The target is a carrier domain-containing protein from Actinomycetes, possibly a single domain of a larger chain.

Target sequence: MTVSELHHDLAGLVVEASDGQISAADALAEPESLGLLGLTSLGYVRLIQAVEHRYGVVVEPDDDVSGLDTVPALADYLHSRGV

Its site combines helical residues, including Ser41, Leu42, Tyr44, Val45, Ile48, Gln49 and Glu52, with loop residues around Glu32 and from Val58 to Asp69. The binder is a 94-residue minibinder that faces the site with two helices.

Starting design: DPLAGMNLAEKQAYVRRVIRKPKAVPMFKILTRAIEKLRKVRRDLAAAGISGAEGERIYRRRLYQYVAEADKKIAVANKPLNKLERKLLGLVNN

Backbone model:
Amino acid sequence: MTVSELHHDLAGLVVEASDGQISAADALAEPESLGLLGLTSLGYVRLIQAVEHRYGVVVEPDDDVSGLDTVPALADYLHSRGV
Amino acid sequence: DPLAGMNLAEKQAYVRRVIRKPKAVPMFKILTRAIEKLRKVRRDLAAAGISGAEGERIYRRRLYQYVAEADKKIAVANKPLNKLERKLLGLVNN
Repeated sequence: MTVSELHHDLAGLVVEASDGQISAADALAEPESLGLLGLTSLGYVRLIQAVEHRYGVVVEPDDDVSGLDTVPALADYLHSRGV
Repeated sequence: DPLAGMNLAEKQAYVRRVIRKPKAVPMFKILTRAIEKLRKVRRDLAAAGISGAEGERIYRRRLYQYVAEADKKIAVANKPLNKLERKLLGLVNN
């Protein structure tokens, strides 16, 4: 999967996790935190679970989870896991 | 006024940097622990042979329970906004 394809896939997962409250364009453009776009704790849980399911990864509490808060950071995390 | 001379975009960037900066790590640890519990719920339902609408109802009840518990822990882990931070948020939200 190309980097561009991965970013777009992840933006789509953000849209779904937020029930459409966050647009794909806004998710792609956010440089610091999806929480600043209004992603809730439920939204974060749904997003992380969607990422686990779609890419076949398990996100552990001991992982560097600081990288789960933007689309580019999620992509970097997945790349480090062989995605 | 720490925001004097800033336009809206500059105020938003300042607030994002000053207010959001210290809080992400405790939140994500709490959330990933909630996700571990939810994985166990999935395993327990599978082991019990519970699927379909019944399994989904049980899972969703646990999901909302664990998210509510996580929210309480996140609120405790985050320091209360001080007077300046509340004022800055008010300026951005207007």

All structures and binding outcomes here are predictions from modeled interfaces, not measurements. Each round alters the incumbent, the best design so far, and only replacements that improve on it are carried forward. Replacements are always in the binder.

The first round combines Phe28Tyr and Tyr59Leu. In the first helix, Phe28 rests against target Tyr44, Val65, Leu68 and Asp69; in the second, Tyr59 hydrogen-bonds to target Gln49. Predicted binding is about the same. Tyr28 adds a hydrogen bond to target Asp69 but leaves Leu68, while Leu59 has no steady contact, so gains and losses may cancel.

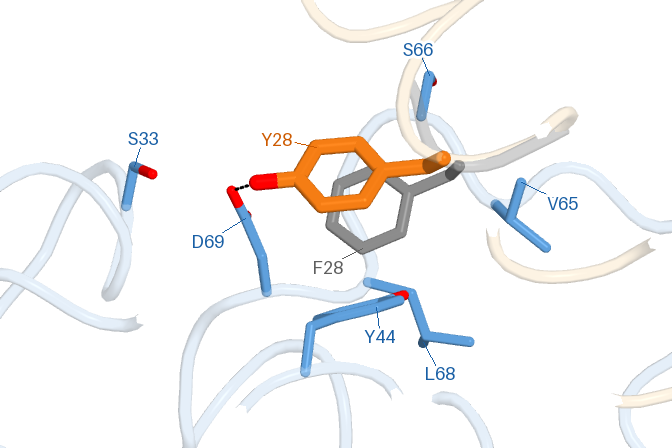
Phe28Tyr near target Tyr44, Val65, Leu68 and Asp69, with the old side chain gray, the new one orange and target residues blue. Only one of the repeated predictions is pictured each time, with dashes for its possible hydrogen bonds; a bond that most other predictions lack is treated as absent in the text.

Thr32Ile and Ile35Val follow, both in the first helix. Thr32 touches target Pro61, and Ile35 lies against target Val45, Ile48 and Gln49. The pair outperforms the starting design in silico and becomes the incumbent. Ile32 spreads across target Val59, Glu60, Pro61 and Val65, while Val35 keeps its predecessor's partners. Fuller nonpolar coverage of this loop is a plausible reason, though neither replacement is tested alone.

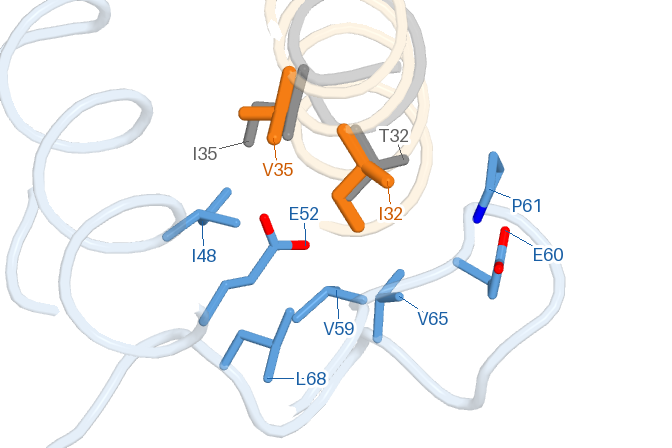
Thr32Ile and Ile35Val with target Ile48, Val59, Glu60, Pro61 and Val65.

Next come Arg20His and Ile74Phe. Arg20 leans on target Leu36, and Ile74, in the second helix, grazes target Ser41. The result is a poorer predicted binder. Neither new side chain holds a steady contact, and binder Val67 loses target Val45. Histidine may be too short to stand in for arginine, but the phenylalanine could also contribute.

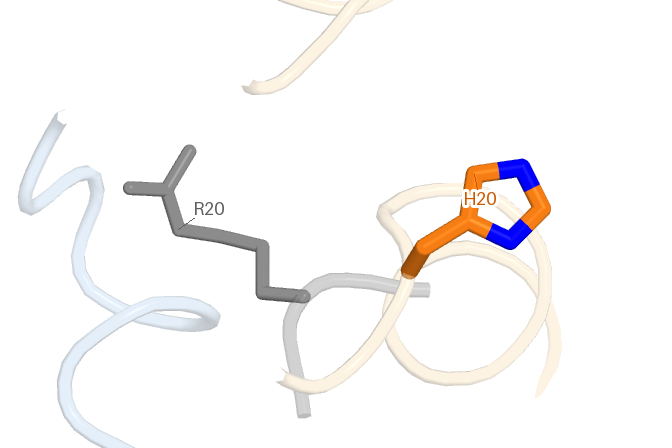
Arg20His, with the old binder overlaid on the new pose and no target residue close enough to draw.

Val25Thr, at a residue touching target Ser66, is paired with Ile32Met, at the residue covering the target's Val59 to Val65 loop. Predicted binding is weaker. Thr25 only brushes Ser66, and Met32 gains target Ile48 but gives up Glu60 and Val65. Binder Arg33 and Val35 also lose contacts, suggesting that the helix sits less snugly.

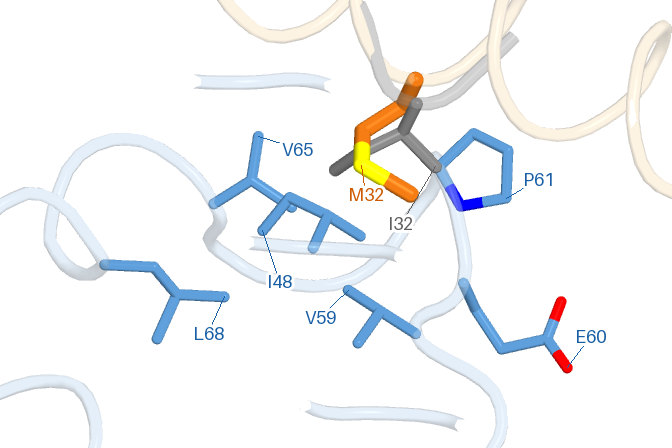
Ile32Met among target Ile48, Val59, Glu60, Pro61 and Val65.

Ala47Glu changes a first-helix residue with no steady target contact. The predicted effect is neutral. The glutamate also finds no partner, which probably explains the tolerance.

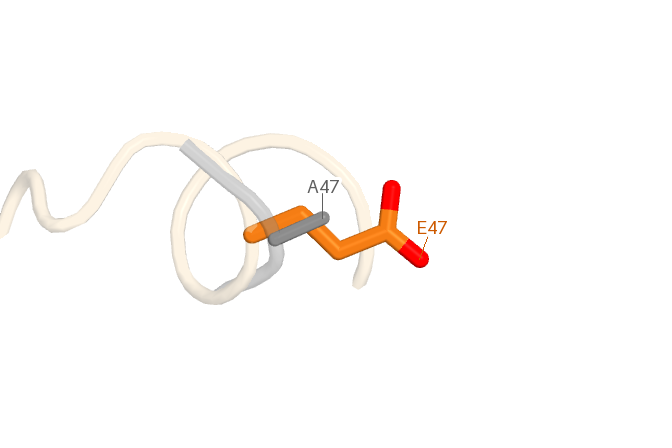
Ala47Glu, with no target residue near enough to show.

The next round makes Tyr59Phe and Asn82Asp in the second helix. Tyr59 hydrogen-bonds to target Gln49, whereas Asn82 has no lasting contact. This design is expected to be a stronger binder, and both replacements are kept. Phe59, lacking the hydroxyl, only skims Gln49, and Asp82 stays clear of the target. The hydrogen bond appears dispensable, but the contacts do not explain the gain.

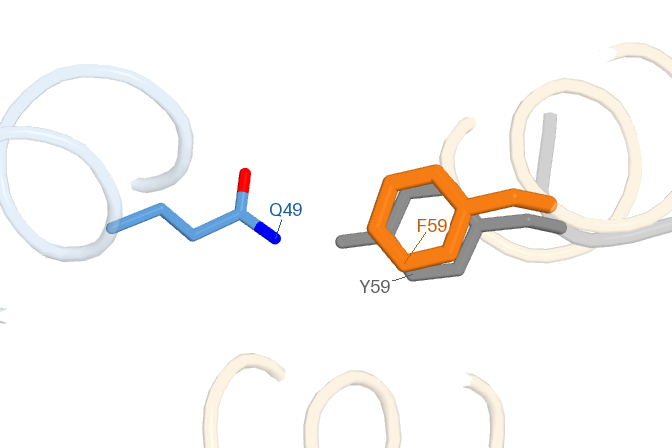
Tyr59Phe beside target Gln49.

Arg20Tyr and Ile32Phe are then tried. In the incumbent, Arg20 forms a salt bridge with target Glu32 and touches Leu36, while Ile32 still covers the loop around target Pro61. The variant underperforms in silico. Tyr20 retains Leu36 but cannot form the salt bridge, and Phe32 trades target Glu60 for Ile48. Binder Phe28 and Arg33 lose target Leu68 and Pro61, respectively. Either the missing charge or the bulky ring could be responsible.

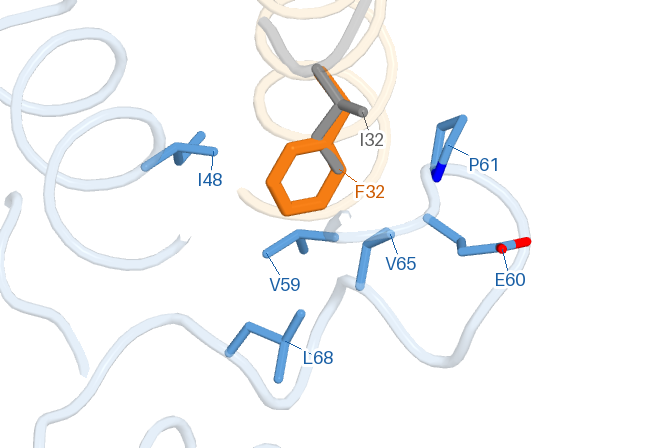
Ile32Phe with target Ile48, Val59, Glu60, Pro61 and Leu68.

Asp1Ser alters the binder's terminus, which has no steady contact, and Val25Pro alters a residue now just brushing target Val65. Predicted binding is essentially unchanged. Ser1 remains free and Pro25 keeps the glancing contact, so both positions seem peripheral.

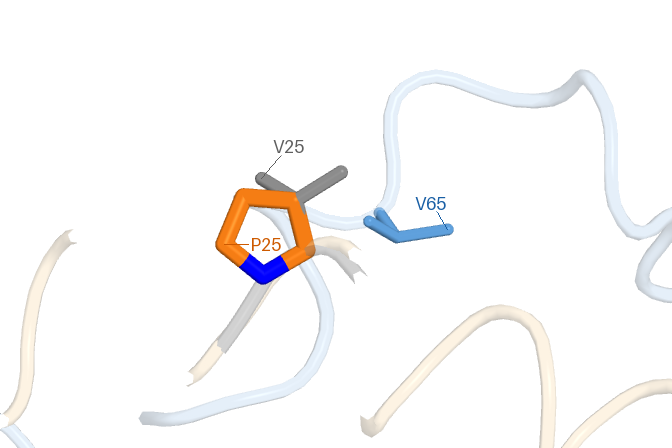
Val25Pro next to target Val65.

Leu31Thr and Arg39Ile both fall in the first helix. Leu31 nestles against target Ser41, Tyr44 and Val45, and Arg39 forms a salt bridge with target Glu52. The predicted effect is strongly negative. Thr31 reaches only Tyr44, Ile39 hardly meets Glu52, and binder Val67 loses target Val45. Losing nonpolar packing and a charge pair together likely explains the large drop, though their shares cannot be separated.

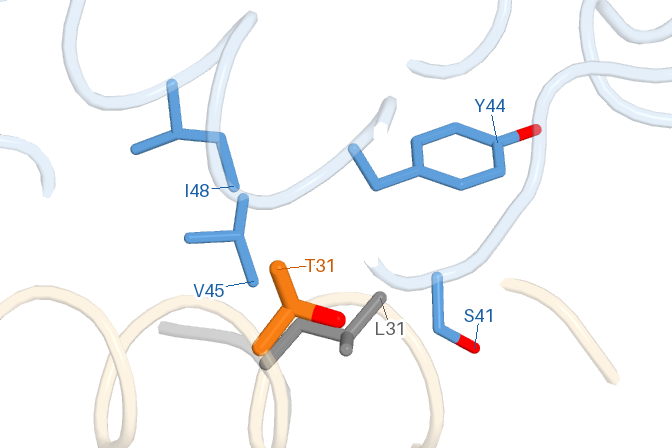
Leu31Thr facing target Ser41, Tyr44, Val45 and Ile48.

Asp1Ser returns, this time with Ala53Glu in the second helix; neither original residue steadily touches the target. The design performs like the incumbent in silico. Both new side chains also stay off the interface.

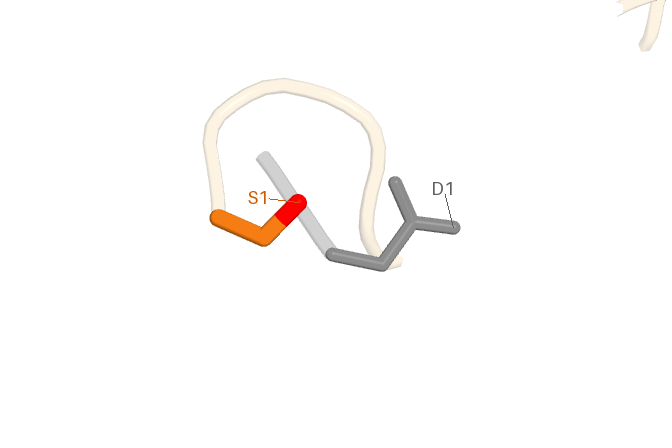
Asp1Ser, with the old binder overlaid on the new pose and no target residue in drawing range.

Lys23Arg and Val25Glu come next. Lys23 has no steady partner, and Val25 lightly touches target Val65. The variant is a comparable predicted binder. Arg23 stays unengaged and Glu25 grazes target Ser66, so this edge seems to accept even a negative charge.

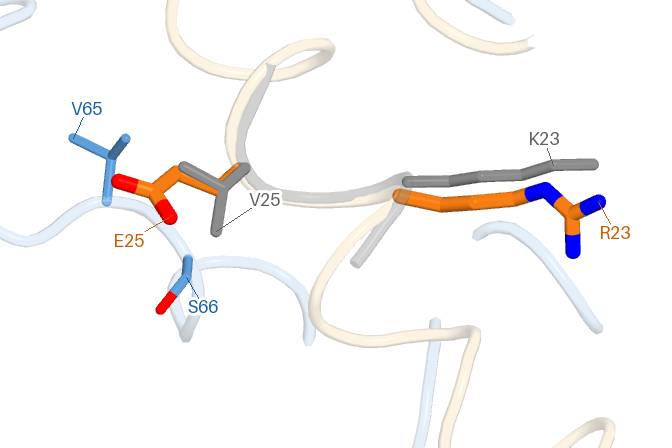
Val25Glu and Lys23Arg with target Val65 and Ser66.

Ala4Glu, at a loop residue without target contact, accompanies Phe59Tyr, at the ring skimming target Gln49. Predicted binding holds level. Glu4 makes no contact, and Tyr59 restores the hydrogen bond to Gln49 without evident benefit. This cautions against crediting the earlier gain to Phe59 alone.

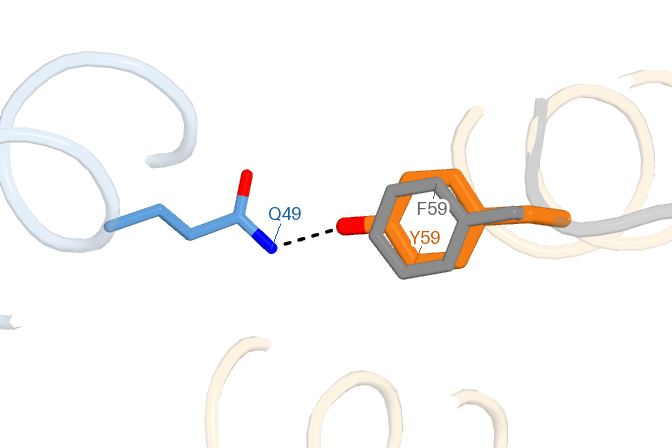
Phe59Tyr alongside target Gln49.

Pro22Leu replaces a first-helix residue that has no steady target contact. Predicted binding is stronger, and this design becomes the incumbent. Leu22 has no steady contact either, so the contacts offer no explanation. Proline lacks the backbone NH used in helical hydrogen bonding, and leucine may steady the helix that carries most of the interface.

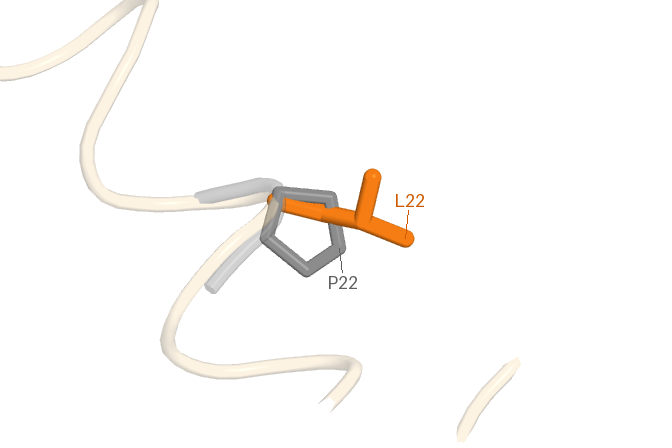
Pro22Leu, with no target residue close enough to draw.

Arg17Tyr changes a first-helix residue in faint contact with target Glu32. There is no clear predicted effect. Tyr17 lies more fully against Glu32, but that contact apparently adds little.

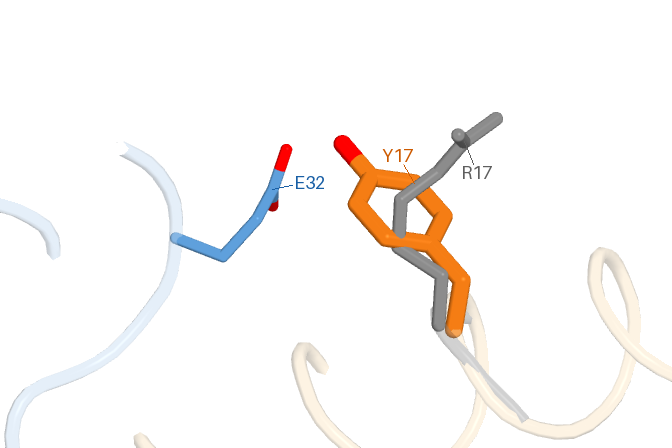
Arg17Tyr near target Glu32.

Lys21Phe and Lys29Glu replace lysines that graze target Glu32 and Pro61, respectively. The design is expected to bind about as well as the incumbent. Phe21 has no steady contact, and Glu29 only brushes target Pro61 and Val65, suggesting that neither positive charge is essential.

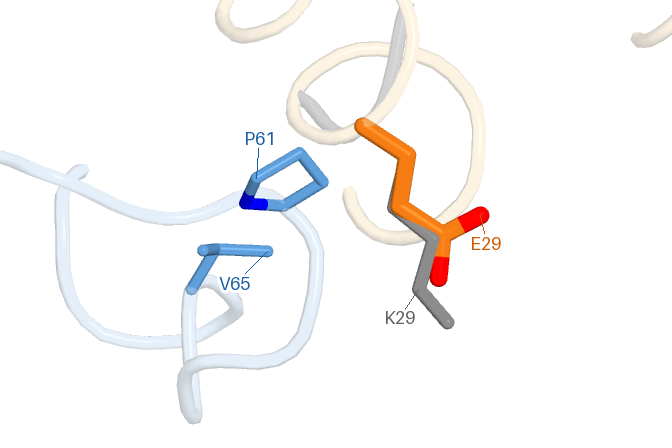
Lys29Glu with target Pro61 and Val65.

Arg17Lys is combined with Ile32Leu. Arg17 just reaches target Glu32, while Ile32 contacts target Val59, Glu60, Pro61 and Val65. In silico, the pair matches the incumbent. Lys17 forms a salt bridge with Glu32, and Leu32 gains target Ile48 while losing Glu60 and Val65. Binder Arg39 also loses its hydrogen bond to the backbone of target Val59. The salt bridge may offset these losses, or leucine may simply fit adequately; Met32 loses the same partners, so that shift alone need not be costly.

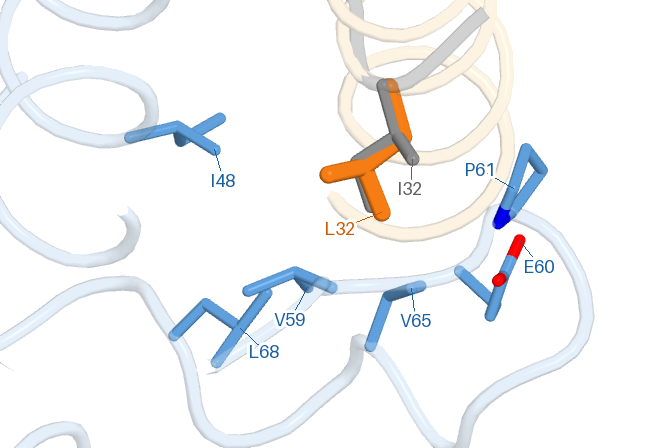
Ile32Leu among target Ile48, Val59, Glu60, Pro61 and Val65.

Phe28Trp and Leu38Arg follow in the first helix. Phe28 sits against target Tyr44, Val65, Leu68 and Asp69, and Leu38 lightly touches target Val45 and Gln49. This is a far poorer predicted binder. Trp28 adds target Ile48 and Arg38 hydrogen-bonds to Gln49, but binder Leu31 loses target Val45, Val35 loses Gln49, and Arg39 loses its bond to the target backbone. One or both larger side chains may push the helix out of position.

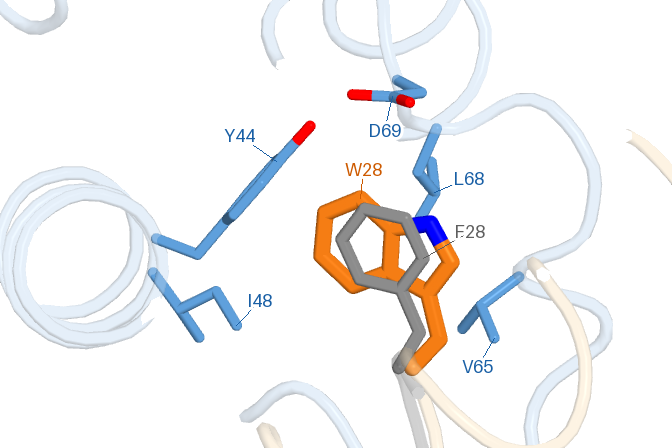
Phe28Trp with target Tyr44, Ile48, Val65, Leu68 and Asp69.

Arg33Ile changes a first-helix residue resting on target Pro61. Predicted binding stays much the same. Ile33 keeps that contact, which seems to depend on side-chain carbons more than on charge.

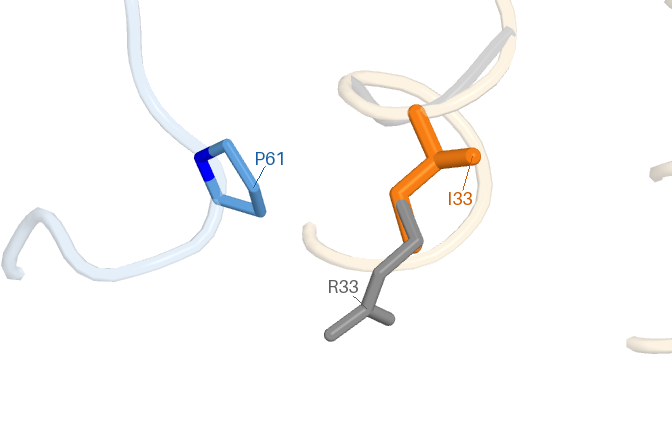
Arg33Ile beside target Pro61.

Ile74Lys replaces the second-helix residue that grazes target Ser41. The predicted effect is negligible. Lys74 hydrogen-bonds to Ser41, but such a bond at the rim may be little better than one to water.

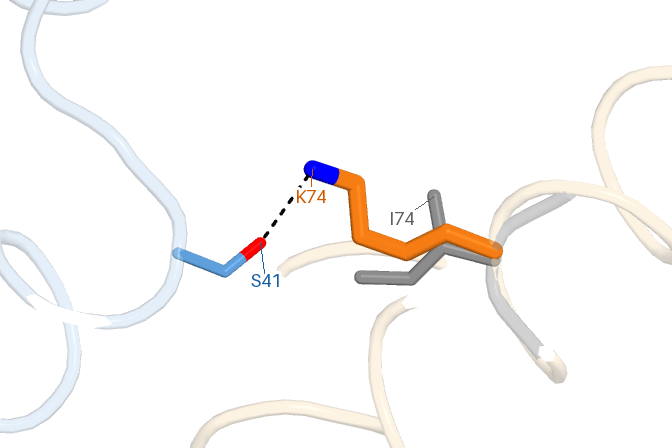
Ile74Lys near target Ser41.

The best design overall carries Thr32Ile, Ile35Val, Tyr59Phe, Asn82Asp and Pro22Leu. It is expected to be a far stronger binder than the starting design, and its interface is modeled with confidence.

Final design: DPLAGMNLAEKQAYVRRVIRKLKAVPMFKILIRAVEKLRKVRRDLAAAGISGAEGERIFRRRLYQYVAEADKKIAVANKPLDKLERKLLGLVNN

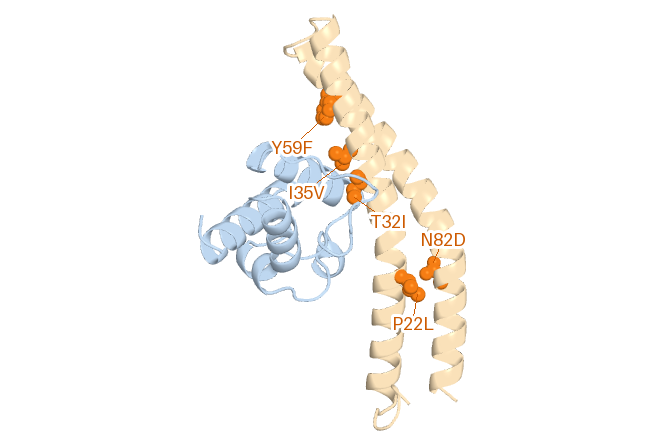
The final complex, with the target pale blue, the binder pale orange and side chains that differ from the start as orange spheres.

Against this target, the predictions favor a closely fitted nonpolar face on the first helix: Phe28 against target Tyr44 and Leu68, Leu31 against Tyr44 and Val45, a medium-sized aliphatic residue such as Ile32 on the Pro61 loop, and Val35 against Val45 and Ile48. They also favor keeping Arg20 and Arg39, which pair with target Glu32 and Glu52, and having leucine instead of proline at binder position 22. In the second helix, Leu63, Tyr64 and Val67 cover target Leu42, and Asp71 hydrogen-bonds to target Ser41, although these positions are never varied.

Extra polar contacts at the rim bring no clear predicted gain. The changes to avoid, each seen only as part of a pair, are shrinking binder Leu31, removing either of those arginines, placing methionine or phenylalanine at position 32, and crowding positions 28 and 38 with tryptophan and arginine.